The target is a GyrI-like domain-containing protein from an unclassified Paenibacillus: MTDSIQPAADPFRRVLRPEIHIVGIEFQAPFTAVYMAKVMIPRLWSELERRRHEIVRQKQAGNSTGVTLSRSKIYRYVAGVEVSHLHEIPQGMVGLTLPACEYAVYTHQGGSDRAETDQTFLWLAEKLRQRGLEPNMTAYSLESRHSGDAQSMDIYIPLLDNAAEGVSP

The starting binder is an antibody Fv: VH: EVQLVESGGGLVQPGGSLRLSCAASGYTDDDDVYNWVRQAPGKGLEWVGWIADIMDFTTYAADFKRRFTFSLDTSKSTAYLQMNSLRAEDTAVYYCAKDEHDDMFFGTYIAVWGQGTLVTVSS VL: DIQLTQSPSSLSASVGDRVTITCSASQDIRFYLNWYQQKPGKAPKVLIYFARRKESGVPSRFSGSGSGTDFTLTISSLQPEDFATYYCQQSVSPPYTFGQGTKVEIK

Predicted complex (target, then binder):
Amino acid sequence: MTDSIQPAADPFRRVLRPEIHIVGIEFQAPFTAVYMAKVMIPRLWSELERRRHEIVRQKQAGNSTGVTLSRSKIYRYVAGVEVSHLHEIPQGMVGLTLPACEYAVYTHQGGSDRAETDQTFLWLAEKLRQRGLEPNMTAYSLESRHSGDAQSMDIYIPLLDNAAEGVSP
Amino acid sequence: EVQLVESGGGLVQPGGSLRLSCAASGYTDDDDVYNWVRQAPGKGLEWVGWIADIMDFTTYAADFKRRFTFSLDTSKSTAYLQMNSLRAEDTAVYYCAKDEHDDMFFGTYIAVWGQGTLVTVSS
Amino acid sequence: DIQLTQSPSSLSASVGDRVTITCSASQDIRFYLNWYQQKPGKAPKVLIYFARRKESGVPSRFSGSGSGTDFTLTISSLQPEDFATYYCQQSVSPPYTFGQGTKVEIK
């Protein structure tokens, strides 16, 4: 091993994800009403768990995926599951198709408390900027919890697509 | 640059009504949120409530929700504050104001303020 | 409702002084604390949002710090244009309460 001062390892990993399909229950509000998320998100998850059996073609049974967009003045959260393709959406649910994209991923150790999860998103965003990486402000963030693992959740922040830099108009 | 101009203030007797207007100019969009904040003479700032352009969401501080009503005319980029059953303690400068947010912080702050309109409630 | 208490209520200071204003919340508001400046006869304007983020165009002498329940606005070297009243405000849940204000006067 060549000995030199090595940069600290990144606390996150970079993952390229293909197109993602999500079916779930949506909350939308003006961004100034984001305080409602503390109350509404747990209700969305309770409702999703009660109705999870209605969602066909789940990619991994029991997994849960939260989807957040907060770029515009509209806050949107979807409590859902990843599906292999969109098919017959249950009444009162929505389907989303998220484009293929590279994400910064960090495993959040803790419960599903909204405040703690938000702190991890903020912390991860700061770490990305310290590394010169910019979040893709036009894409959705994800939080993914595996069935049977109530103690951890993967946080995904979408990154700008560097491949587009090689294409000139 | 967004600018906000309040109007409609004036002198009114207790028990009376008044409608304030907040005209927005410059860049605006469908997602805008209008706050109302008041300041009694020589006193601090007090949040009255807000109305969102989309979905017609409203939220009022508890003291106001029975007497005050917000509305919007999106074709004129104008927010309204209808005040009824006015009391002497409602005497204040009334500001309208718009929020901003940071995408990664999930919160808001009031970025743009109008210059305010004075409402005086006295016999 | 979340109560915000500012300290001091007023202060006298000279140009060049370091000025510190505190804001204490009645419950945990994480970073959702904003600071506004108001000059006599004028509308407030935002200086600091989310505890420590400076609004565009705000001079570098202004800074914010704190989290949870205790927050501080600091002016590192007071200038003549900084004589004003300063308000903190929480934006975690309605009603979006303000502190009572801190008036900064020239000595």

The site spans helical stretches around Val34–Ile41 and Arg114–Glu126, neighbouring strands, and loop residues including Phe31, Thr32 and Ser70–Lys73. Binder residues are marked VH or VL and numbered sequentially along each chain; unmarked residues are the target's. Nothing here is measured: structures and binding effects alike are computed. Each trial modifies the incumbent, the best design so far.

## Trial 1: VH 105

Q: The starting design has no reliable pose to read contacts from. What does VH Phe105 to Ile, in CDR-H3, do?

A: Predicted affinity is higher, making this the incumbent. VH Ile105 packs against Asp118 and Leu122, suggesting that a compact aliphatic side chain suits this helix.

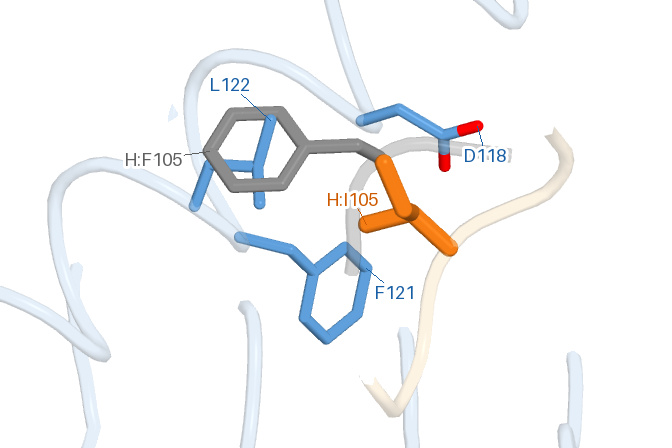
VH Phe105 to Ile near Asp118, Phe121 and Leu122, with the old side chain gray (overlaid on the new pose), the new orange and the target blue. Each close-up shows one of several predicted models, with close polar atoms joined by dashes; the description keeps to bonds found in a majority of the models.

## Trial 2: VH 31, 100 and 107

Q: VH Asp31 hydrogen-bonds to Ser72 and Lys73, VH Glu100 grazes Lys73, and VH Gly107 pairs backbones with Phe31. What if they become Asn, Pro and Ile, respectively?

A: The variant scores far below the incumbent and has no dependable pose. Removing two acids near Lys73 could matter, but no substitution is isolated.

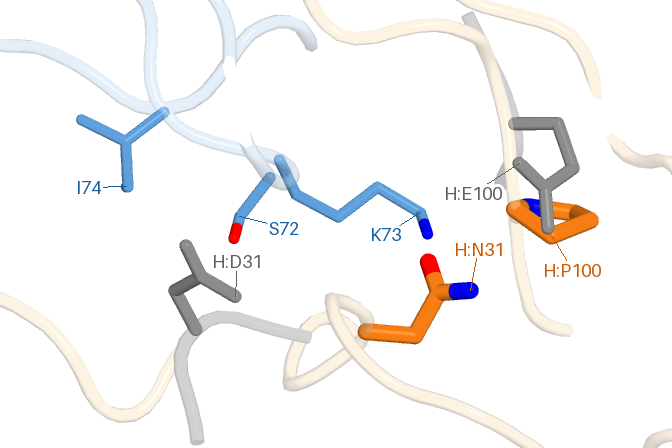
VH Asp31 to Asn and VH Glu100 to Pro, overlaid on the earlier pose near Ser72 and Lys73.

## Trial 3: VH 105

Q: VH Ile105 rests on Asp118 and Leu122. How does VH Ile105 to Tyr fare?

A: It is predicted to bind far worse, with no convincing pose. Phe also lacked one, so aromatic rings may fit poorly here.

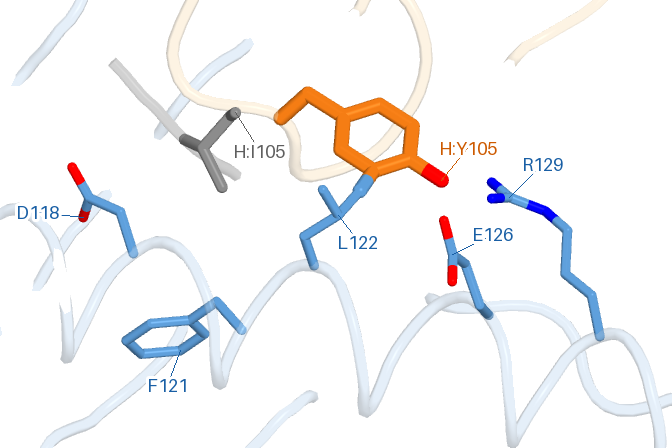
VH Ile105 to Tyr near Asp118, Phe121 and Leu122.

## Trial 4: VH 31

Q: VH Asp31, in CDR-H1, hydrogen-bonds to Ser72 and Lys73's backbone. What about VH Asp31 to Pro?

A: Predicted affinity is lower. Proline cannot replace those bonds and only brushes both residues, while VH His101 also loses its bond to Ser72.

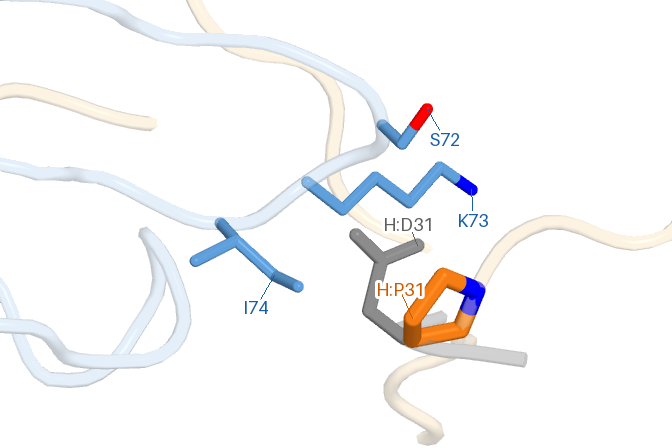
VH Asp31 to Pro beside Ser72 and Lys73.

## Trial 5: VH 33

Q: VH Val33 packs against Thr32. What follows from VH Val33 to Thr?

A: The substitution is predicted to be harmless but no improvement, so the incumbent stays. The similarly shaped threonine touches Thr32 more lightly, and VL Arg53 gains a salt bridge to Glu126.

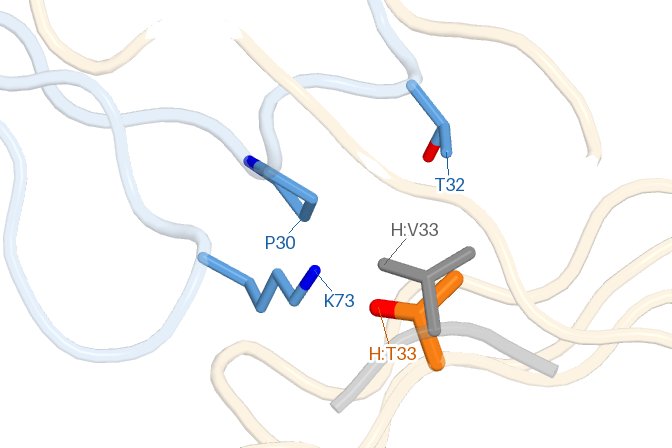
VH Val33 to Thr near Pro30 and Thr32.

## Trial 6: VL 92

Q: VL Val92, in CDR-L3, just reaches Val34 and Tyr35. What does VL Val92 to Tyr do?

A: It is a better predicted binder and becomes the incumbent. The tyrosine packs against Lys38, whose long hydrocarbon stem probably suits a ring. VL Arg52 also gains a salt bridge to Glu126.

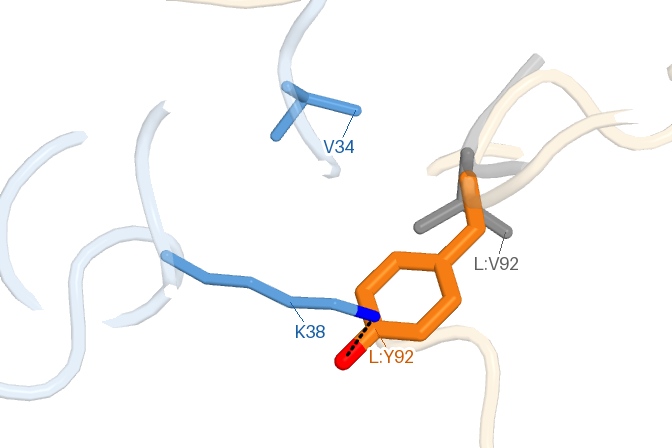
VL Val92 to Tyr beside Val34 and Lys38.

## Trial 7: VL 94

Q: VL Pro94 lies against Tyr35. How does VL Pro94 to Glu compare?

A: It is predicted to be harmful. Glutamate finds no lasting partner, and VH Asp99 leaves Phe31. Proline probably supplies both loop rigidity and a nonpolar face for Tyr35.

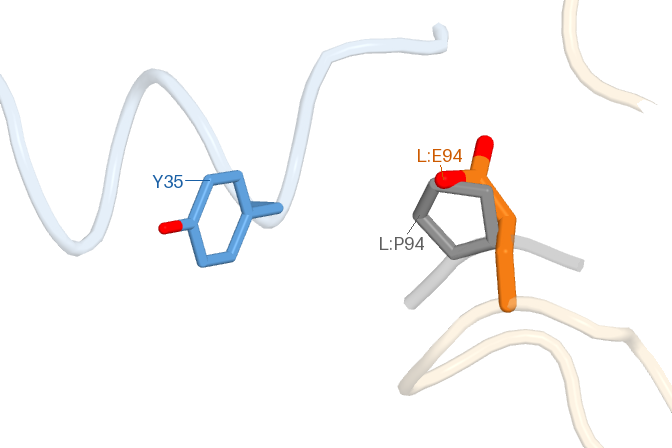
VL Pro94 to Glu near Tyr35.

## Trial 8: VH 52 and 103, VL 53

Q: VH Ala52 contacts Pro30, VH Asp103 contacts Leu122, and VL Arg53 touches Leu122 and salt-bridges Glu126. What if they become Asp, Leu and Trp, respectively?

A: Predicted affinity is much higher, and all three carry forward. VH Asp52 hydrogen-bonds to Thr32, while VH Leu103 skims Arg71. VL Trp53 hydrogen-bonds to Gln119 and covers Leu122, Trp123 and Glu126. Elsewhere, VH Ile105 and VH Phe106 pick up Ser70. Burying the greasy helix face may outweigh the lost salt bridges to Glu126, though credit cannot be divided.

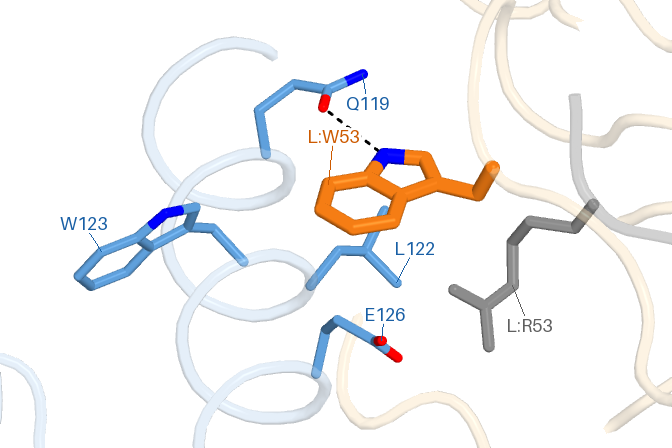
VL Arg53 to Trp against Gln119, Leu122, Trp123 and Glu126.

## Trial 9: VH 107, VL 53 and 93

Q: VH Gly107 grazes Phe31 and Val34, VL Trp53 spans Gln119 to Glu126, and VL Ser93 grazes Tyr35. What if they become Trp, Tyr and Trp, respectively?

A: The combination scores below the incumbent. VH Trp107 makes only light contact, and VL Trp93 packs against Tyr35, Met36 and Val39. VL Tyr53 keeps only Leu122, a plausible but unisolated cost.

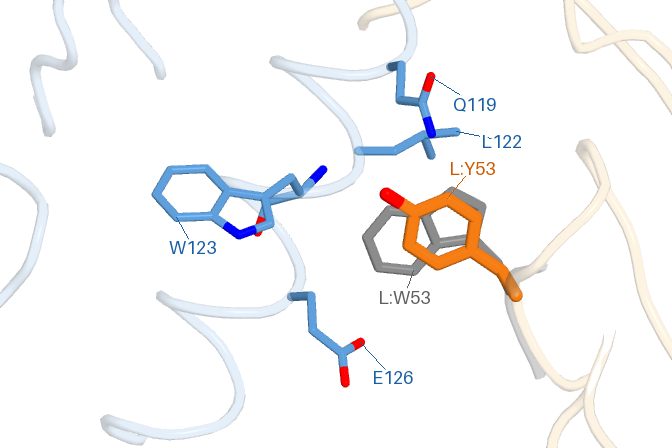
VL Trp53 to Tyr near Gln119, Leu122 and Trp123.

## Trial 10: VH 32, 52 and 108

Q: VH Asp32 salt-bridges Lys73, VH Asp52 hydrogen-bonds to Thr32, and VH Thr108 contacts Phe31. What if they become His, Asn and Val, respectively?

A: This is a much poorer predicted binder. VH Asn52 and VH Val108 keep those partners, but VH His32 loses the salt bridge. Lost charge pairing is a likely contributor.

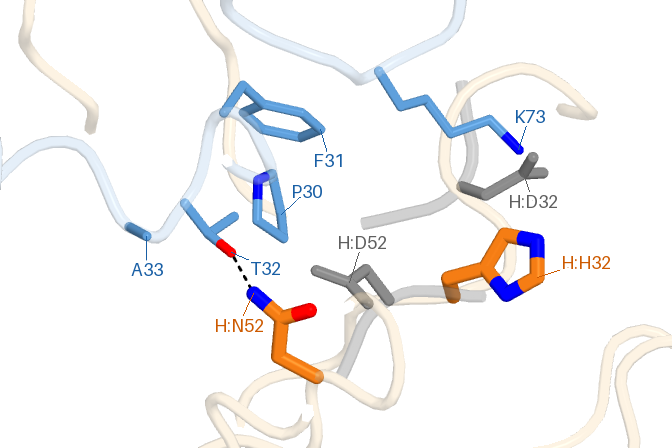
VH Asp52 to Asn and VH Asp32 to His near Thr32 and Lys73.

## Trial 11: VH 105

Q: VH Ile105 now adds a backbone bond with Ser70 to its Asp118 and Leu122 packing. How does VH Ile105 to Tyr fare in this setting?

A: Predicted affinity is again far lower. Tyrosine keeps the packing but loses the bond, and VH Phe106 leaves Thr68 and Ser70. The ring may displace the surrounding loop.

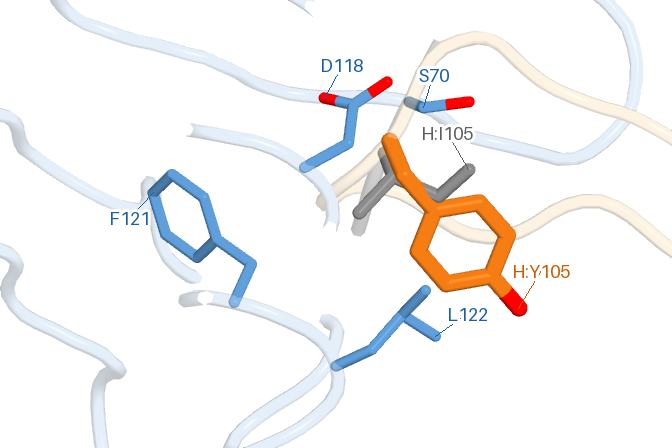
VH Ile105 to Tyr near Ser70, Asp118 and Leu122.

## Trial 12: VH 32, VL 32 and 92

Q: VH Asp32 pairs with Lys73, VL Tyr32 contacts Lys38 and Ala115, and VL Tyr92 packs and hydrogen-bonds with Lys38. What if they become His, Arg and Ser, respectively?

A: The variant is predicted to bind far worse, and its pose shifts. VH His32 has no stable contact, and VL Ser92 only brushes Val34. VL Arg32 salt-bridges Asp118, apparently too little to offset losing both rings and the Lys73 pairing.

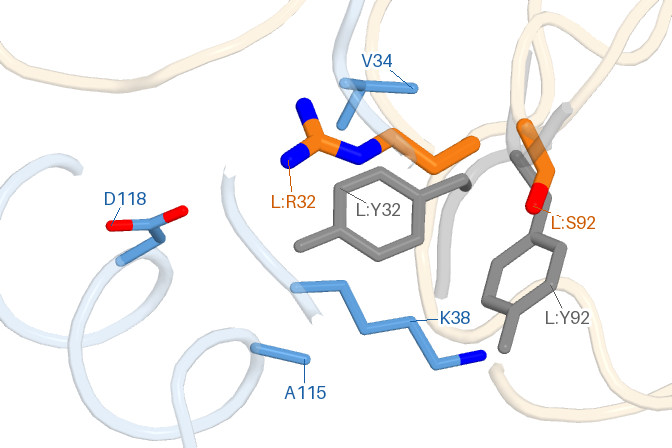
VL Tyr32 to Arg and VL Tyr92 to Ser around Lys38, Ala115 and Asp118.

## Trial 13: VH 51

Q: VH Ile51, in CDR-H2, scarcely contacts Thr32. What does VH Ile51 to Leu do?

A: It scores below the incumbent. Leucine's contact is equally faint, but VH Ile54 leaves Ile74 and CDR-H3 loses contacts with Ser70, suggesting an indirect effect on loop positioning.

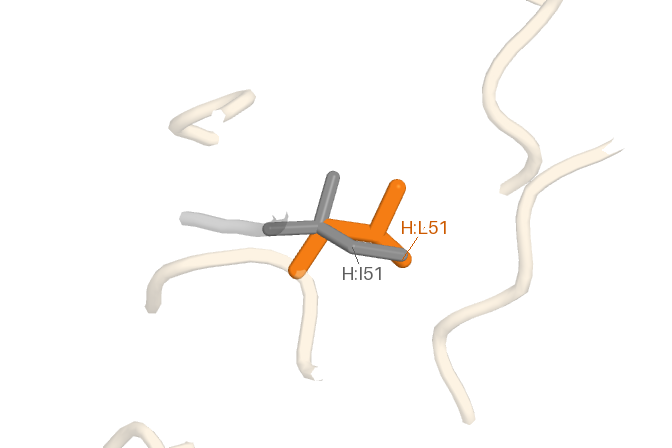
VH Ile51 to Leu, with no target residue close enough to draw.

## Trial 14: VL 52

Q: VL Arg52, in CDR-L2, hydrogen-bonds to Gln119. What about VL Arg52 to Ser?

A: Predicted affinity is lower. Serine makes no consistent contact, presumably because it is too short to reach.

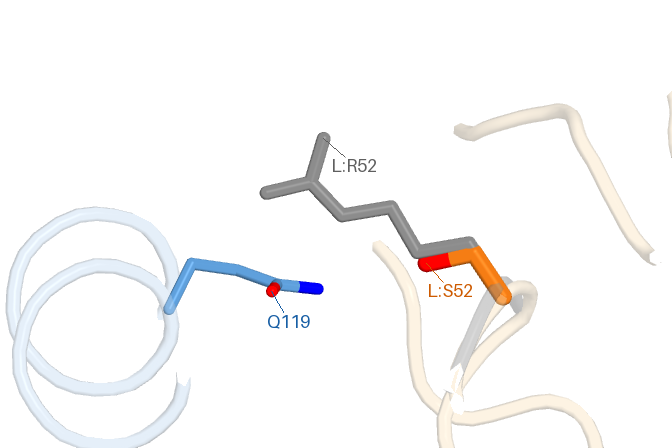
VL Arg52 to Ser near Gln119.

## Trial 15: VH 50

Q: VH Trp50 packs against Thr32. How does VH Trp50 to Tyr compare?

A: It is a poorer predicted binder. Tyrosine keeps the packing and adds a bond to Thr32's backbone, while CDR-H3 loses contacts with Ser70. The local contacts do not explain the decline.

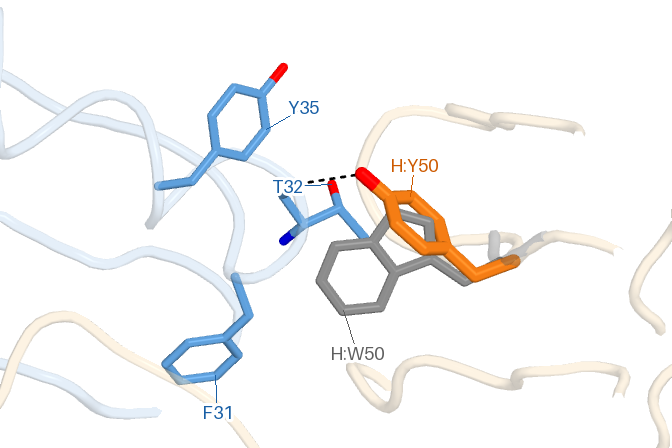
VH Trp50 to Tyr near Phe31, Thr32 and Tyr35.

## Trial 16: VH 106

Q: VH Phe106 sits among Val34, Ala37, Ile41, Thr68, Ser70, Tyr75, Tyr77 and Arg114, its backbone bonded to Asp118. What does VH Phe106 to Leu do?

A: It is predicted to bind worse, and the pose moves. Leucine reaches Phe31, Val34, Ala37 and Tyr75 but loses the rest, probably underfilling the pocket.

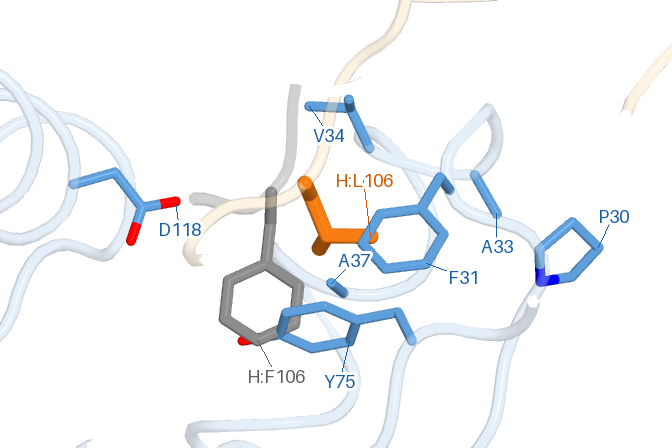
VH Phe106 to Leu near Phe31, Val34, Ala37 and Tyr75.

## Trial 17: VH 107

Q: VH Gly107 lightly touches Phe31 and Val34. What follows from VH Gly107 to Tyr?

A: It is predicted to be helpful and becomes the incumbent. Tyrosine itself only grazes Val34, so the gain may be indirect: VH Ile105 adds Phe121, and VL Phe50 adds Ala115 and Asp118. VH Phe106 loses Val34 and Ser70, so neither contact appears essential.

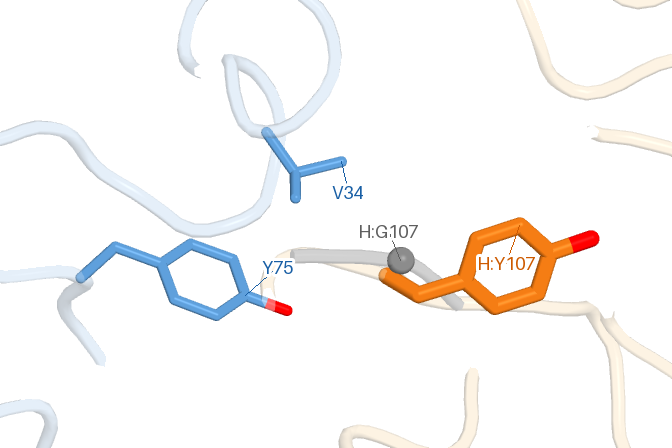
VH Gly107 to Tyr near Val34 and Tyr75.

## What this target wants

The best design overall comes from trial 17: VH: EVQLVESGGGLVQPGGSLRLSCAASGYTDDDDVYNWVRQAPGKGLEWVGWIDDIMDFTTYAADFKRRFTFSLDTSKSTAYLQMNSLRAEDTAVYYCAKDEHDLMIFYTYIAVWGQGTLVTVSS VL: DIQLTQSPSSLSASVGDRVTITCSASQDIRFYLNWYQQKPGKAPKVLIYFARWKESGVPSRFSGSGSGTDFTLTISSLQPEDFATYYCQQSYSPPYTFGQGTKVEIK

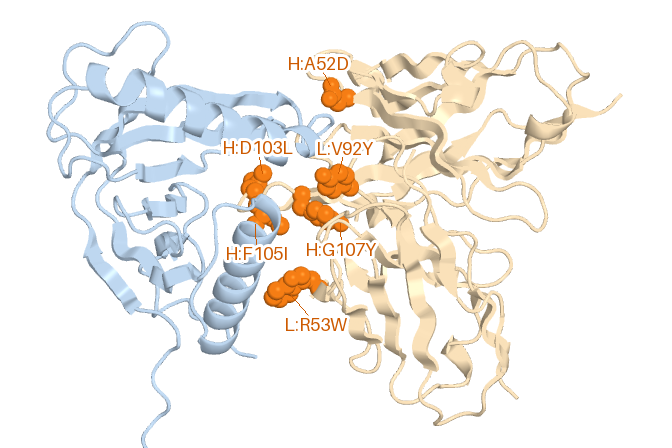
The final complex, target pale blue and binder pale orange, with side chains that differ from the start as orange spheres.

This design carries VH Asp52, Leu103, Ile105 and Tyr107, plus VL Trp53 and Tyr92. It scores far above the start, with a confidently modelled interface.

The predictions favor a hydrophobic CDR-H3 centre: compact Ile at VH 105 against Phe121 and Leu122, and Phe at VH 106 in the pocket lined by Ile41, Tyr75 and Tyr77. Tyr beats Gly at VH 107, although Ile and Trp appeared there only in losing combinations.

On VL, they favor aromatics along the helices, notably Tyr92 at Lys38 and probably Trp53 over Leu122 and Trp123, with Arg52 reaching Gln119 and Pro94 against Tyr35. The Ser72–Lys73 loop appears to want acidic partners, supplied in the final model by VH Asp30 and Asp53, while VH Trp50 and Asp52 hold Thr32.

The predictions argue against aromatics at VH 105, smaller side chains at VH 50, VH 106 or VL 52, Glu at VL 94, and stripping acids from CDR-H1. Even conservative substitutions with little target contact, such as VH Ile51 to Leu, can lower predicted affinity.